The target was a tail fiber assembly protein from Enterobacteriaceae.

Target sequence: MKIYASKLTPGFYVEGISNIPDDAYEIGAELWNELLEGQTEGKTIDFTSTPPVLIEYVKTEEDYMAEAEAIRSQLRITADTEIAWRQDAVDAGIATEQEAAELAEWKKYRVLLMRVDTTKPVWPTVPGEQAS

Starting binder sequence: MKLLTRRPPGYLPFLNKGGLRFKDYDARVEVYEEDGILMVPINDGPVYSFRAGSRKARALLEFIASRNVTAEEIKAFIKYLIRQ

Backbone model:
């Protein structure tokens, strides 16, 4: 498997999986594995260097907004799951009183999630969790 | 090389004030694994790469499997994982 890196369109590219940009250069599998090990340790891969190197990255405001958007998506996925089966139980006429009440709380939670300002996030309390 | 999942371009359903809607999206998302590396190409662009079995790789697989997320949300989640 041939692995490439690019400075101009930063990232890894793999022959047969992605288009290889014109400025891309081949890297060895040993380097690719080393960079990914650093990534598991919390370091960031700097593609502006040839070859790419590991750095300690300082987050920008844009990075924090992207983080908040990712967190909101994760929380919404959880809410979607918790809503879906409880809604099915209600629709089938077999929901318990507790399941119907929890459905209402999860729906309220999901609405509040979509209203979070990702530039200054304040997360609603997850249904069933205690506020600390 | 092992293809774990593929999400073709298409419509994603979502709810809004007017009822069920479909959001148009233009990205193919695939997941491959080989030699202990998880590879996530989005369309024909960069192959986002993670150590297979790592916390980040497992979180990403769970996020993609939800099917309720767009390619843009997947990219944002990848950026979050990379910066952790």
């Amino acid at each position: 498997m041939k692995i490439y890196a690019s400075k101009l369109t930063p990232g890894f590219y793999v022959e047969g999986i992605s288009n290889i940009p014109d400025d891309a250069y081949e890297i060895g599998a040993e380097l690719w594995n080393e960079l990914l090990e650093g990534q598991t340790e919390g370091k960031t891969i700097d593609f502006t260097s040839t070859p790419p190197v590991l750095i300690e990255y300082v987050k920008t405001e844009e990075d924090y907004m992207a983080e908040a958007e990712a967190i909101r998506s994760q929380l919404r996925i959880t809410a979607d799951t918790e809503i879906a089966w409880r809604q099915d139980a209600v629709d089938a006429g077999i929901a318990t009183e507790q399941e119907a009440a929890e459905l209402a709380e999860w729906k309220k939670y999901r609405v509040l999630l979509m209203r979070v300002d990702t530039t200054k996030p304040v997360w609603p309390t997850v249904p069933g969790e205690q506020a600390s | 090389m092992k293809l774990l999942t593929r999400r073709p371009p298409g419509y994603l359903p979502f709810l809004n004030k007017g009822g069920l809607r479909f959001k148009d999206y233009d990205a193919r998302v695939e997941v491959y694994e080989e030699d202990g590396i998880l590879m996530v190409p989005i369309n024909d662009g960069p192959v986002y790469s993670f150590r297979a079995g790592s916390r980040k790789a497992r979180a990403l697989l769970e996020f993609i499997a939800s099917r309720n997320v767009t390619a843009e949300e997947i990219k944002a989640f990848i950026k979050y994982l990379i910066r952790q």

All structures and binding effects described here were computed rather than measured, and may be mistaken.

The first trial put valine in place of the binder's Met1 and tryptophan in place of its Arg83, and the modelled interface deteriorated sharply. Met1 had rested against the target's Met1 and Ile17, which the shorter valine only grazed. Trp83, on the second helix, kept the arginine's contact with target Tyr57 and added Lys59. Elsewhere, the binder lost hydrogen bonds from Arg51 to target Asn33 and from Lys56 to the backbone of target Gln39. Lost reach at one site or added bulk at the other may have unsettled the fit, and neither mutation was kept.

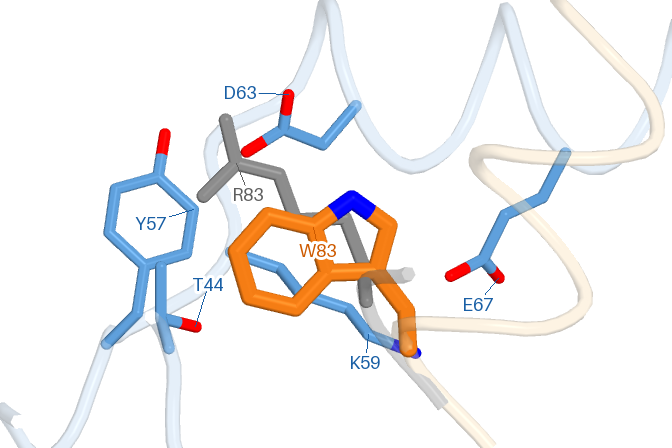
Tryptophan in place of Arg83 near target Tyr57 and Lys59, with the old side chain gray, the new one orange and target residues blue. Each close-up shows one of several predicted models, with close polar atoms joined by dashes; the text follows the consensus of the predictions, so the two can differ.

Leucine in place of Val69, together with histidine in place of Arg83, was predicted to be beneficial. Loop residue Val69 had lain against target Ile77, whereas leucine only brushed Ile77 and Arg76. His83 preserved the contact with target Tyr57, using a ring smaller than tryptophan's. Binder Met39 and Val47 gained contact with target Ile17, though Ser49 lost its backbone hydrogen bond to target Gln39. These mixed changes offered no clear explanation for the gain. Both mutations were carried forward in what became the best design so far.

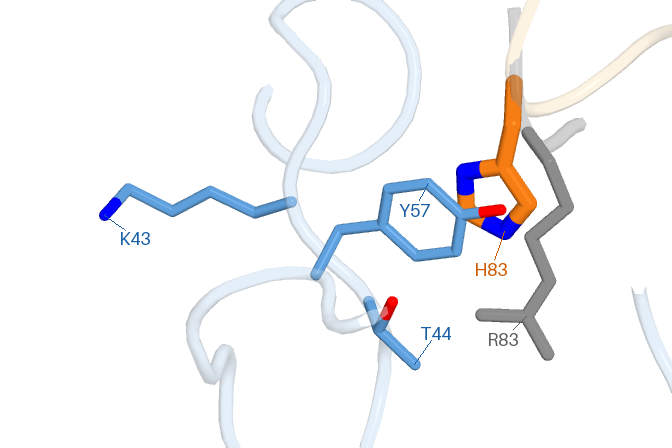
Histidine in place of Arg83 near target Lys43, Thr44 and Tyr57, with the old binder superposed on the new pose.

With glutamate in place of Val47 and lysine in place of Ile82, affinity was expected to fall steeply, and no reliable binding arrangement emerged. Loop residue Val47 had made a main-chain hydrogen bond with target Phe12 while its side chain nestled against Val14 and Ile17. Ile82, on the second helix, had touched target Gln39. A carboxylate is costly to bury among nonpolar groups, which made Glu47 a plausible culprit, although Lys82 also put a charge where a hydrophobic contact had been.

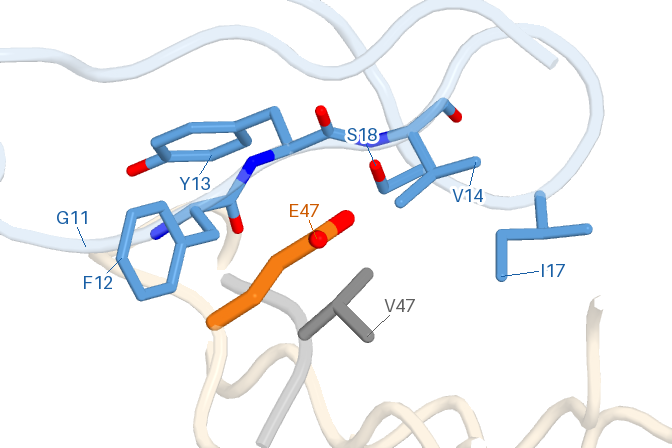
Glutamate in place of Val47 near target Phe12, Val14 and Ile17, with the variant superposed on the earlier design's pose.

The next trial, valine in place of Ile37 and arginine in place of Lys79, was predicted to be neutral. On the binder's third strand, Ile37 had reached target Trp32 and Leu36, and valine retained only Trp32. Lys79 had lain against target Ala66, while arginine added salt bridges to Glu62 and Asp63 and a hydrogen bond to Thr60. Those pairings may have offset the lost packing, or may have been worth little in competition with water. The best design so far stayed as it was.

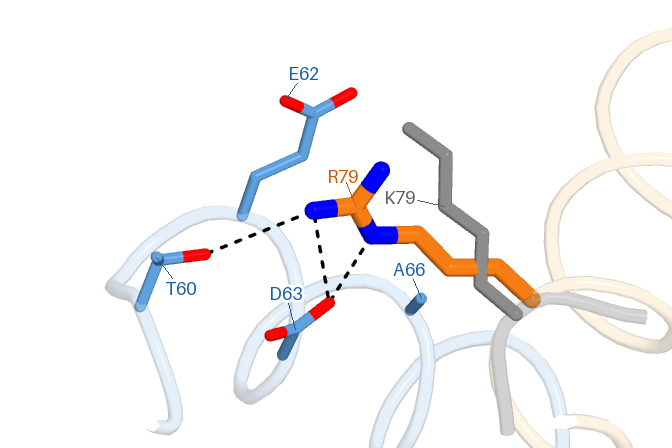
Arginine in place of Lys79 beside target Thr60, Glu62, Asp63 and Ala66.

Tyrosine in place of Phe14 and isoleucine in place of Phe22 left predicted affinity about the same. Both were binder loop positions with no persistent target contact before or after, so the added hydroxyl and the missing ring presumably went unnoticed at the interface. The pair was not retained.

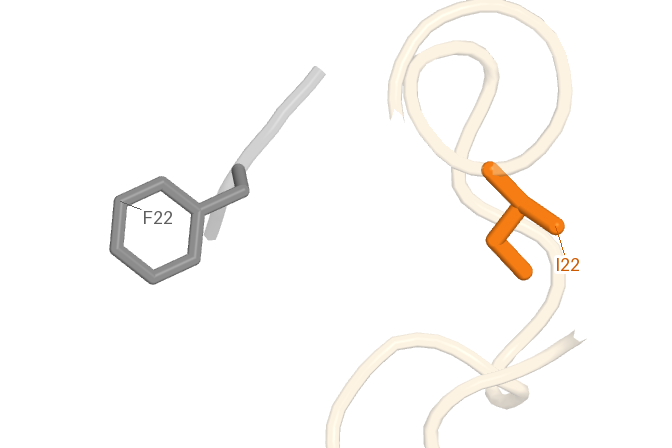
Isoleucine in place of Phe22, with the old binder superposed on the new pose and no target residue near enough to show.

When leucine was put in place of Ala76 and tryptophan in place of Lys79, the modelled interface neither improved nor deteriorated. Both larger side chains spread further along the facing target helix, Leu76 adding Ala70 to Ala66 and Glu69, and Trp79 adding Asp63 and Glu67 to Ala66. Binder Ser49 also recovered its hydrogen bond to target Gln39. This surface evidently had room for bulk, but its acidic residues may have offered little reward for hydrophobic cover, and both mutations were left behind.

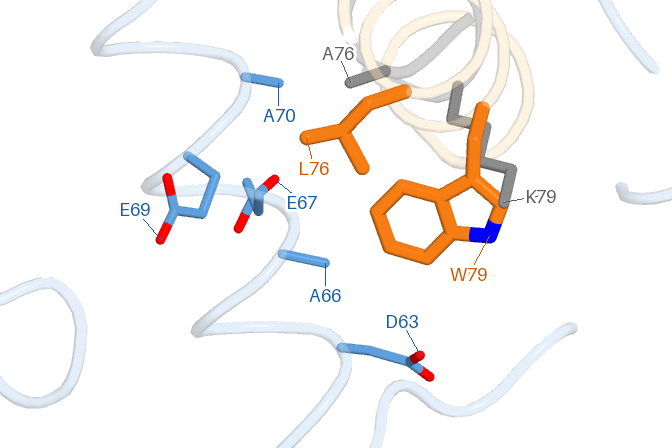
Tryptophan in place of Lys79 and leucine in place of Ala76, facing target Asp63, Ala66, Glu67, Glu69 and Ala70.

Threonine in place of Ile37, combined with alanine in place of Asp44, was predicted to be strongly deleterious, leaving no credible model of the complex. Ile37 had covered target Trp32 and Leu36, and loop residue Asp44 had sat against target Asn19, joined to it by a main-chain hydrogen bond. Since the similarly sized valine had been tolerated at position 37, threonine's hydroxyl may have been the difficulty on this hydrophobic patch. Alanine could in principle keep a backbone bond, but might have altered the loop's shape.

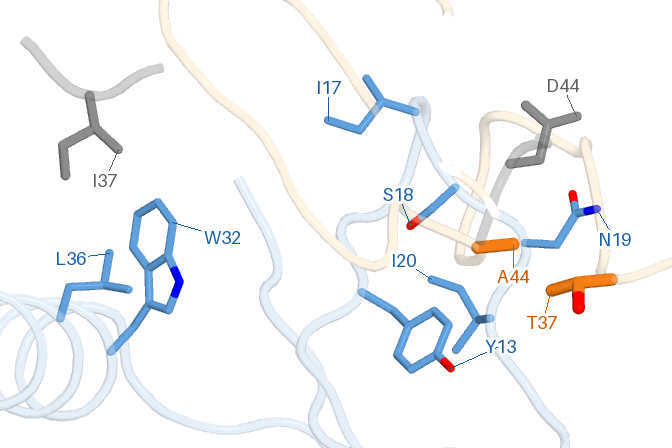
Threonine in place of Ile37 and alanine in place of Asp44 near target Asn19, Trp32 and Leu36, with the variant superposed on the earlier design's pose.

A neutral prediction followed for methionine in place of Leu20 and phenylalanine in place of Tyr32. Loop position 20 had no lasting contact with the target in either form. On the second strand, Phe32 leaned on target Ile17 just as the tyrosine had, suggesting that the ring made the contact and the hydroxyl was dispensable. Neither change was adopted.

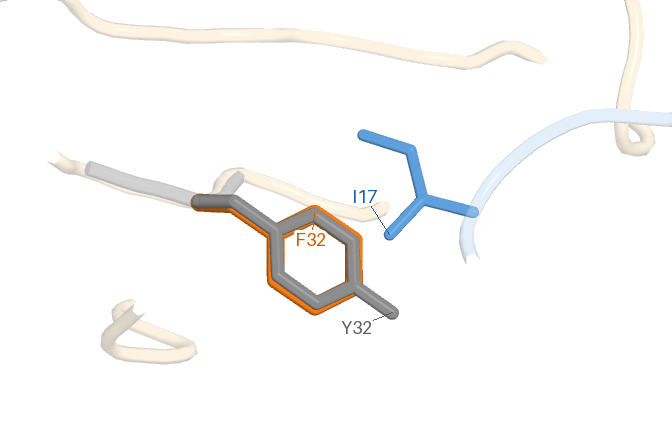
Phenylalanine in place of Tyr32 beside target Ile17.

Methionine in place of Pro46 and tryptophan in place of Val47 were expected to reduce affinity greatly. Pro46 had rested on target Tyr13, but methionine only skimmed Pro10, Gly11 and Phe47 of the target. Trp47 touched target Phe12 and Val14, yet lost Ile17 and the main-chain hydrogen bond to Phe12, which passed to binder Gly45. Binder Ile37 also came away from target Trp32, and Met39 from target Met1 and Ile17. The loop appeared to have slipped along the target strand, perhaps because the indole was too large or proline's rigidity was missed.

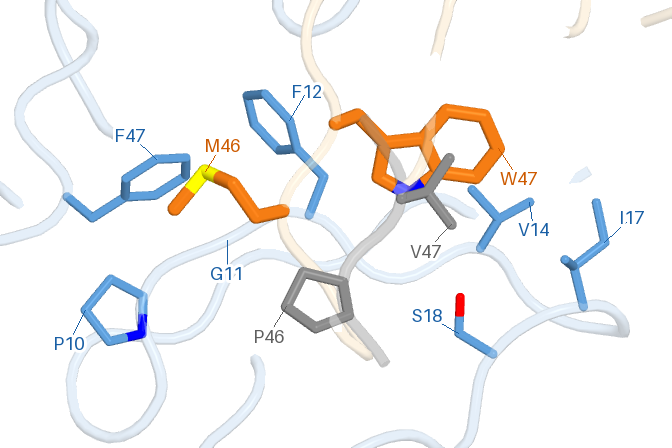
Tryptophan in place of Val47 and methionine in place of Pro46 near target Pro10, Gly11, Phe12 and Val14.

The modelled interface deteriorated with glutamate in place of Gly45 and tyrosine in place of Phe77. Gly45 had been in glancing contact with target Tyr13 and Ser18, and glutamate merely brushed Tyr13. Next door, binder Asp44 traded its main-chain bond and packing with target Asn19 for a different hydrogen bond to that residue. Tyr77, on the second helix, kept target Gln74 and added Ala70. Glycine permits backbone angles that other residues resist, so strain in the loop was a possible cause.

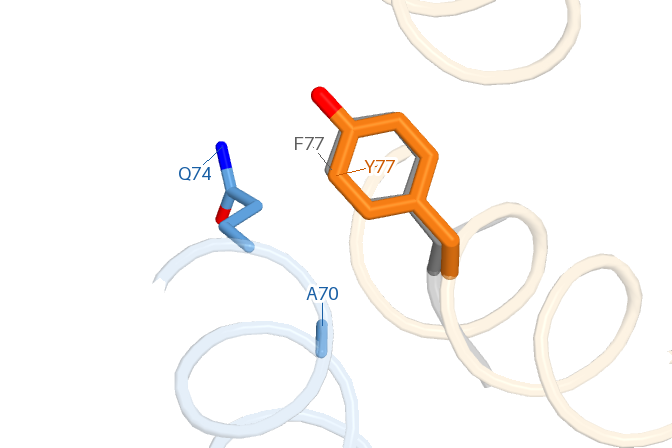
Tyrosine in place of Phe77 beside target Ala70 and Gln74.

Tryptophan in place of Phe22 with leucine in place of Pro46 was predicted to be deleterious. Position 22 remained out of steady contact with the target. Leu46 kept target Tyr13 and added Gly11, while binder Asp44 lost its packing against target Asn19. As with methionine, removing the proline may have loosened the loop, although an effect of Trp22 on the binder's own fold could not be excluded.

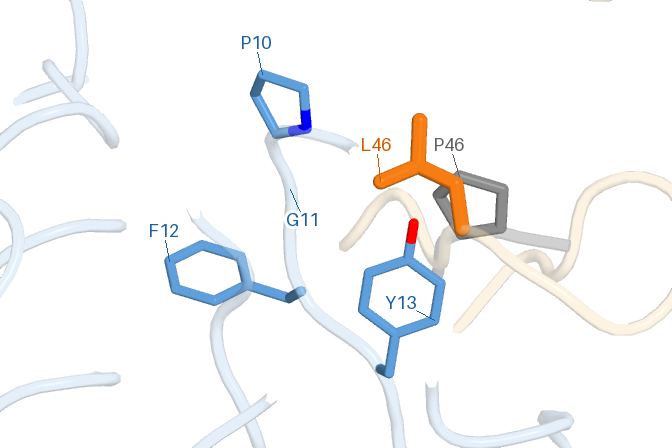
Leucine in place of Pro46 near target Pro10, Gly11, Phe12 and Tyr13.

Lysine in place of Pro41 and alanine in place of Ser49 were expected to enhance affinity. On the third strand, Pro41 had scarcely reached target Ile17, whereas lysine lay against it and hydrogen-bonded to its backbone. On the fourth strand, Ser49 had touched only target Leu36; alanine also met Trp32 and made a backbone hydrogen bond to Gln39. Binder Arg51 gained a bond to target Asn33, although Asp44 let go of target Asn19 and Val47 of target Ile17. A methyl group plausibly suited the hydrophobic patch better than a hydroxyl, but the credit could not be divided. Both mutations joined Leu69 and His83 in the best design so far.

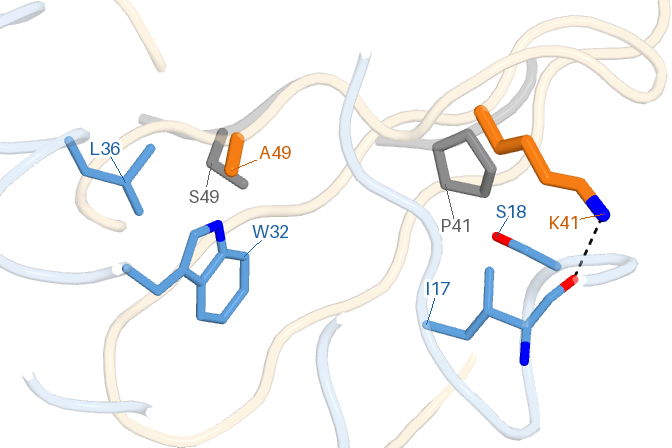
Alanine in place of Ser49 and lysine in place of Pro41, with target Ile17, Ser18, Trp32 and Leu36.

Tyrosine in place of Phe77 and arginine in place of Lys79 were together predicted to be neutral, and were not kept. Tyr77 again added target Ala70 to Gln74. Lys79 by now formed a salt bridge with target Asp63, so arginine's further links to Glu62 and Thr60 may have added little. The tolerance of Tyr77 here pointed toward Glu45 as the cause of the earlier decline, though the background differed.

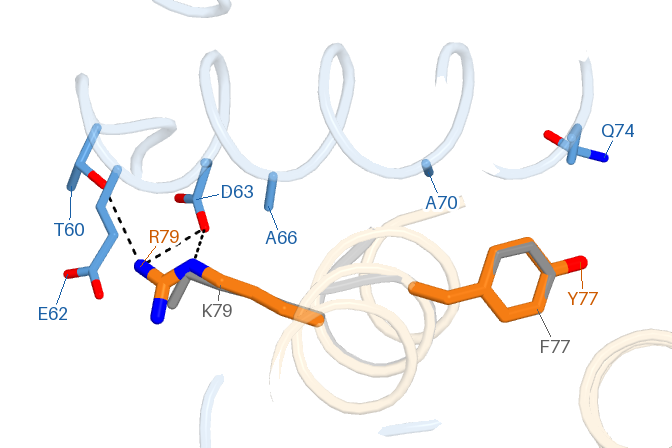
Arginine in place of Lys79 and tyrosine in place of Phe77, along target Thr60, Glu62, Asp63, Ala66, Ala70 and Gln74.

A large loss of affinity was expected from leucine in place of Tyr32 and glutamine in place of Gly45, for which no dependable pose was found. Tyr32 had lain against target Ile17, and Gly45 had just grazed target Tyr13. Unlike phenylalanine, leucine lacked a flat ring for that contact, while glutamine, like glutamate, removed the loop's glycine flexibility. Either could have been responsible.

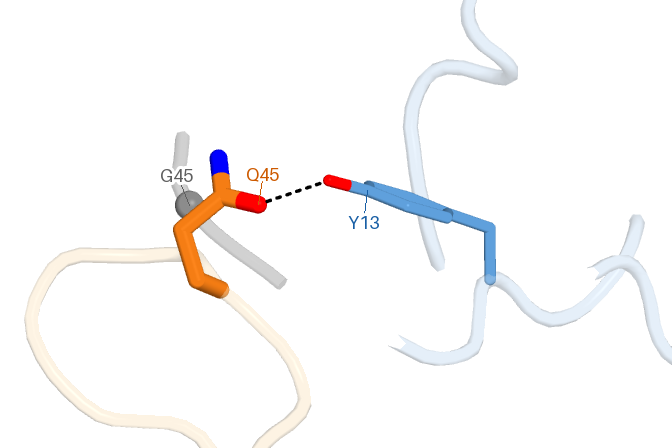
Glutamine in place of Gly45 near target Tyr13.

With glutamate in place of Phe14 and proline in place of Arg67, the modelled interface was essentially unchanged. Position 14 again stayed clear of the target, and proline gave up only the faint contact of Arg67 with target Arg76. Both loop sites seemed peripheral enough to accept drastic substitutions, and the best design so far stood.

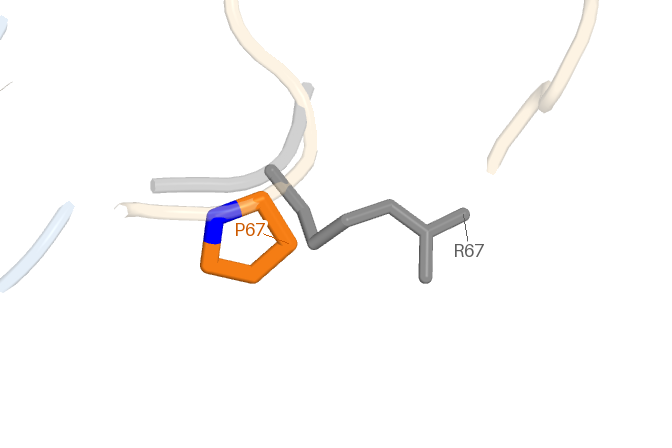
Proline in place of Arg67, with no target residue near enough to show.

Leucine in place of Phe63 and alanine in place of Glu73 were predicted to be deleterious. From the first helix, Phe63 had spanned target Ser73, Gln74 and Ile77, but leucine lost Gln74 and barely reached the others. On the second helix, alanine abolished the salt bridge between Glu73 and target Arg76. Both losses fell on the same stretch of target helix, and each could have contributed.

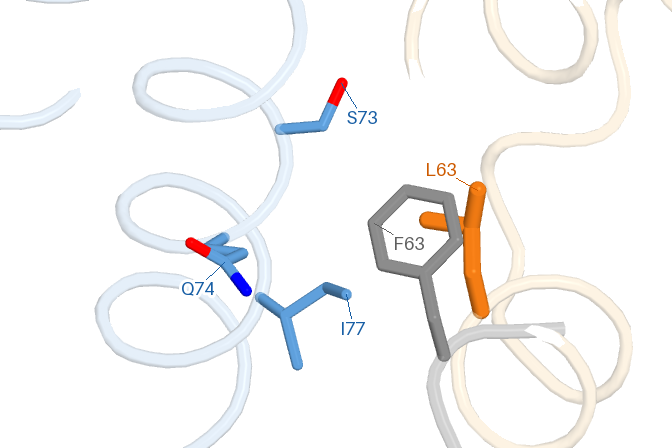
Leucine in place of Phe63 beside target Ser73, Gln74 and Ile77.

The best design overall therefore carried Lys41, Ala49, Leu69 and His83. Its modelled interface was confidently placed and improved on that of the starting design.

Final binder sequence: MKLLTRRPPGYLPFLNKGGLRFKDYDARVEVYEEDGILMVKINDGPVYAFRAGSRKARALLEFIASRNLTAEEIKAFIKYLIHQ

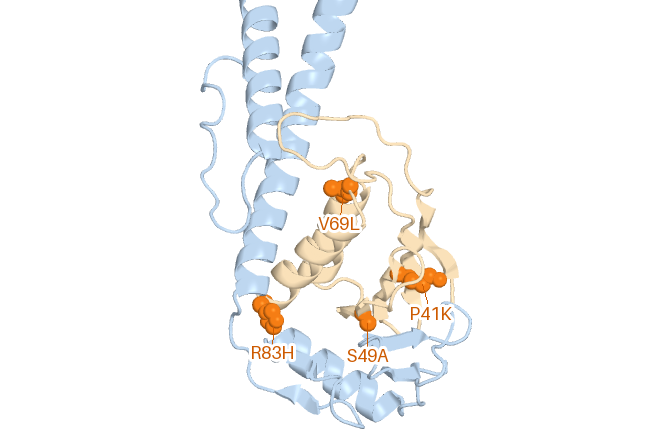
The whole final complex, with the target pale blue, the binder pale orange and the side chains that differ from the start as orange spheres.

Because mutations came in pairs, the lessons for single positions remained inferences. The predictions favored nonpolar cover for target Trp32 and Leu36, from isoleucine or valine at binder position 37 and alanine at 49, alongside Met39. Around target Ile17 they favored an aromatic ring at binder position 32 and a lysine at 41 able to reach the backbone. Against the target's Gly11 to Val14 strand, they favored keeping the binder's Gly45, Pro46 and Val47, with the main-chain bond to target Phe12 intact.

Along the target's long helix, the preferred binder had Phe63 against target Ile77, Glu73 paired with target Arg76, and an aromatic residue at 77 beside target Gln74, with His83 meeting target Tyr57 just beyond the helix. Extra bulk or salt bridges from binder positions 76 and 79 brought no predicted gain. The changes to avoid were polar or charged groups on the hydrophobic patches, larger residues in the loop from 45 to 47, and shorter side chains that gave up the contacts made by binder Met1, Phe63 and Glu73.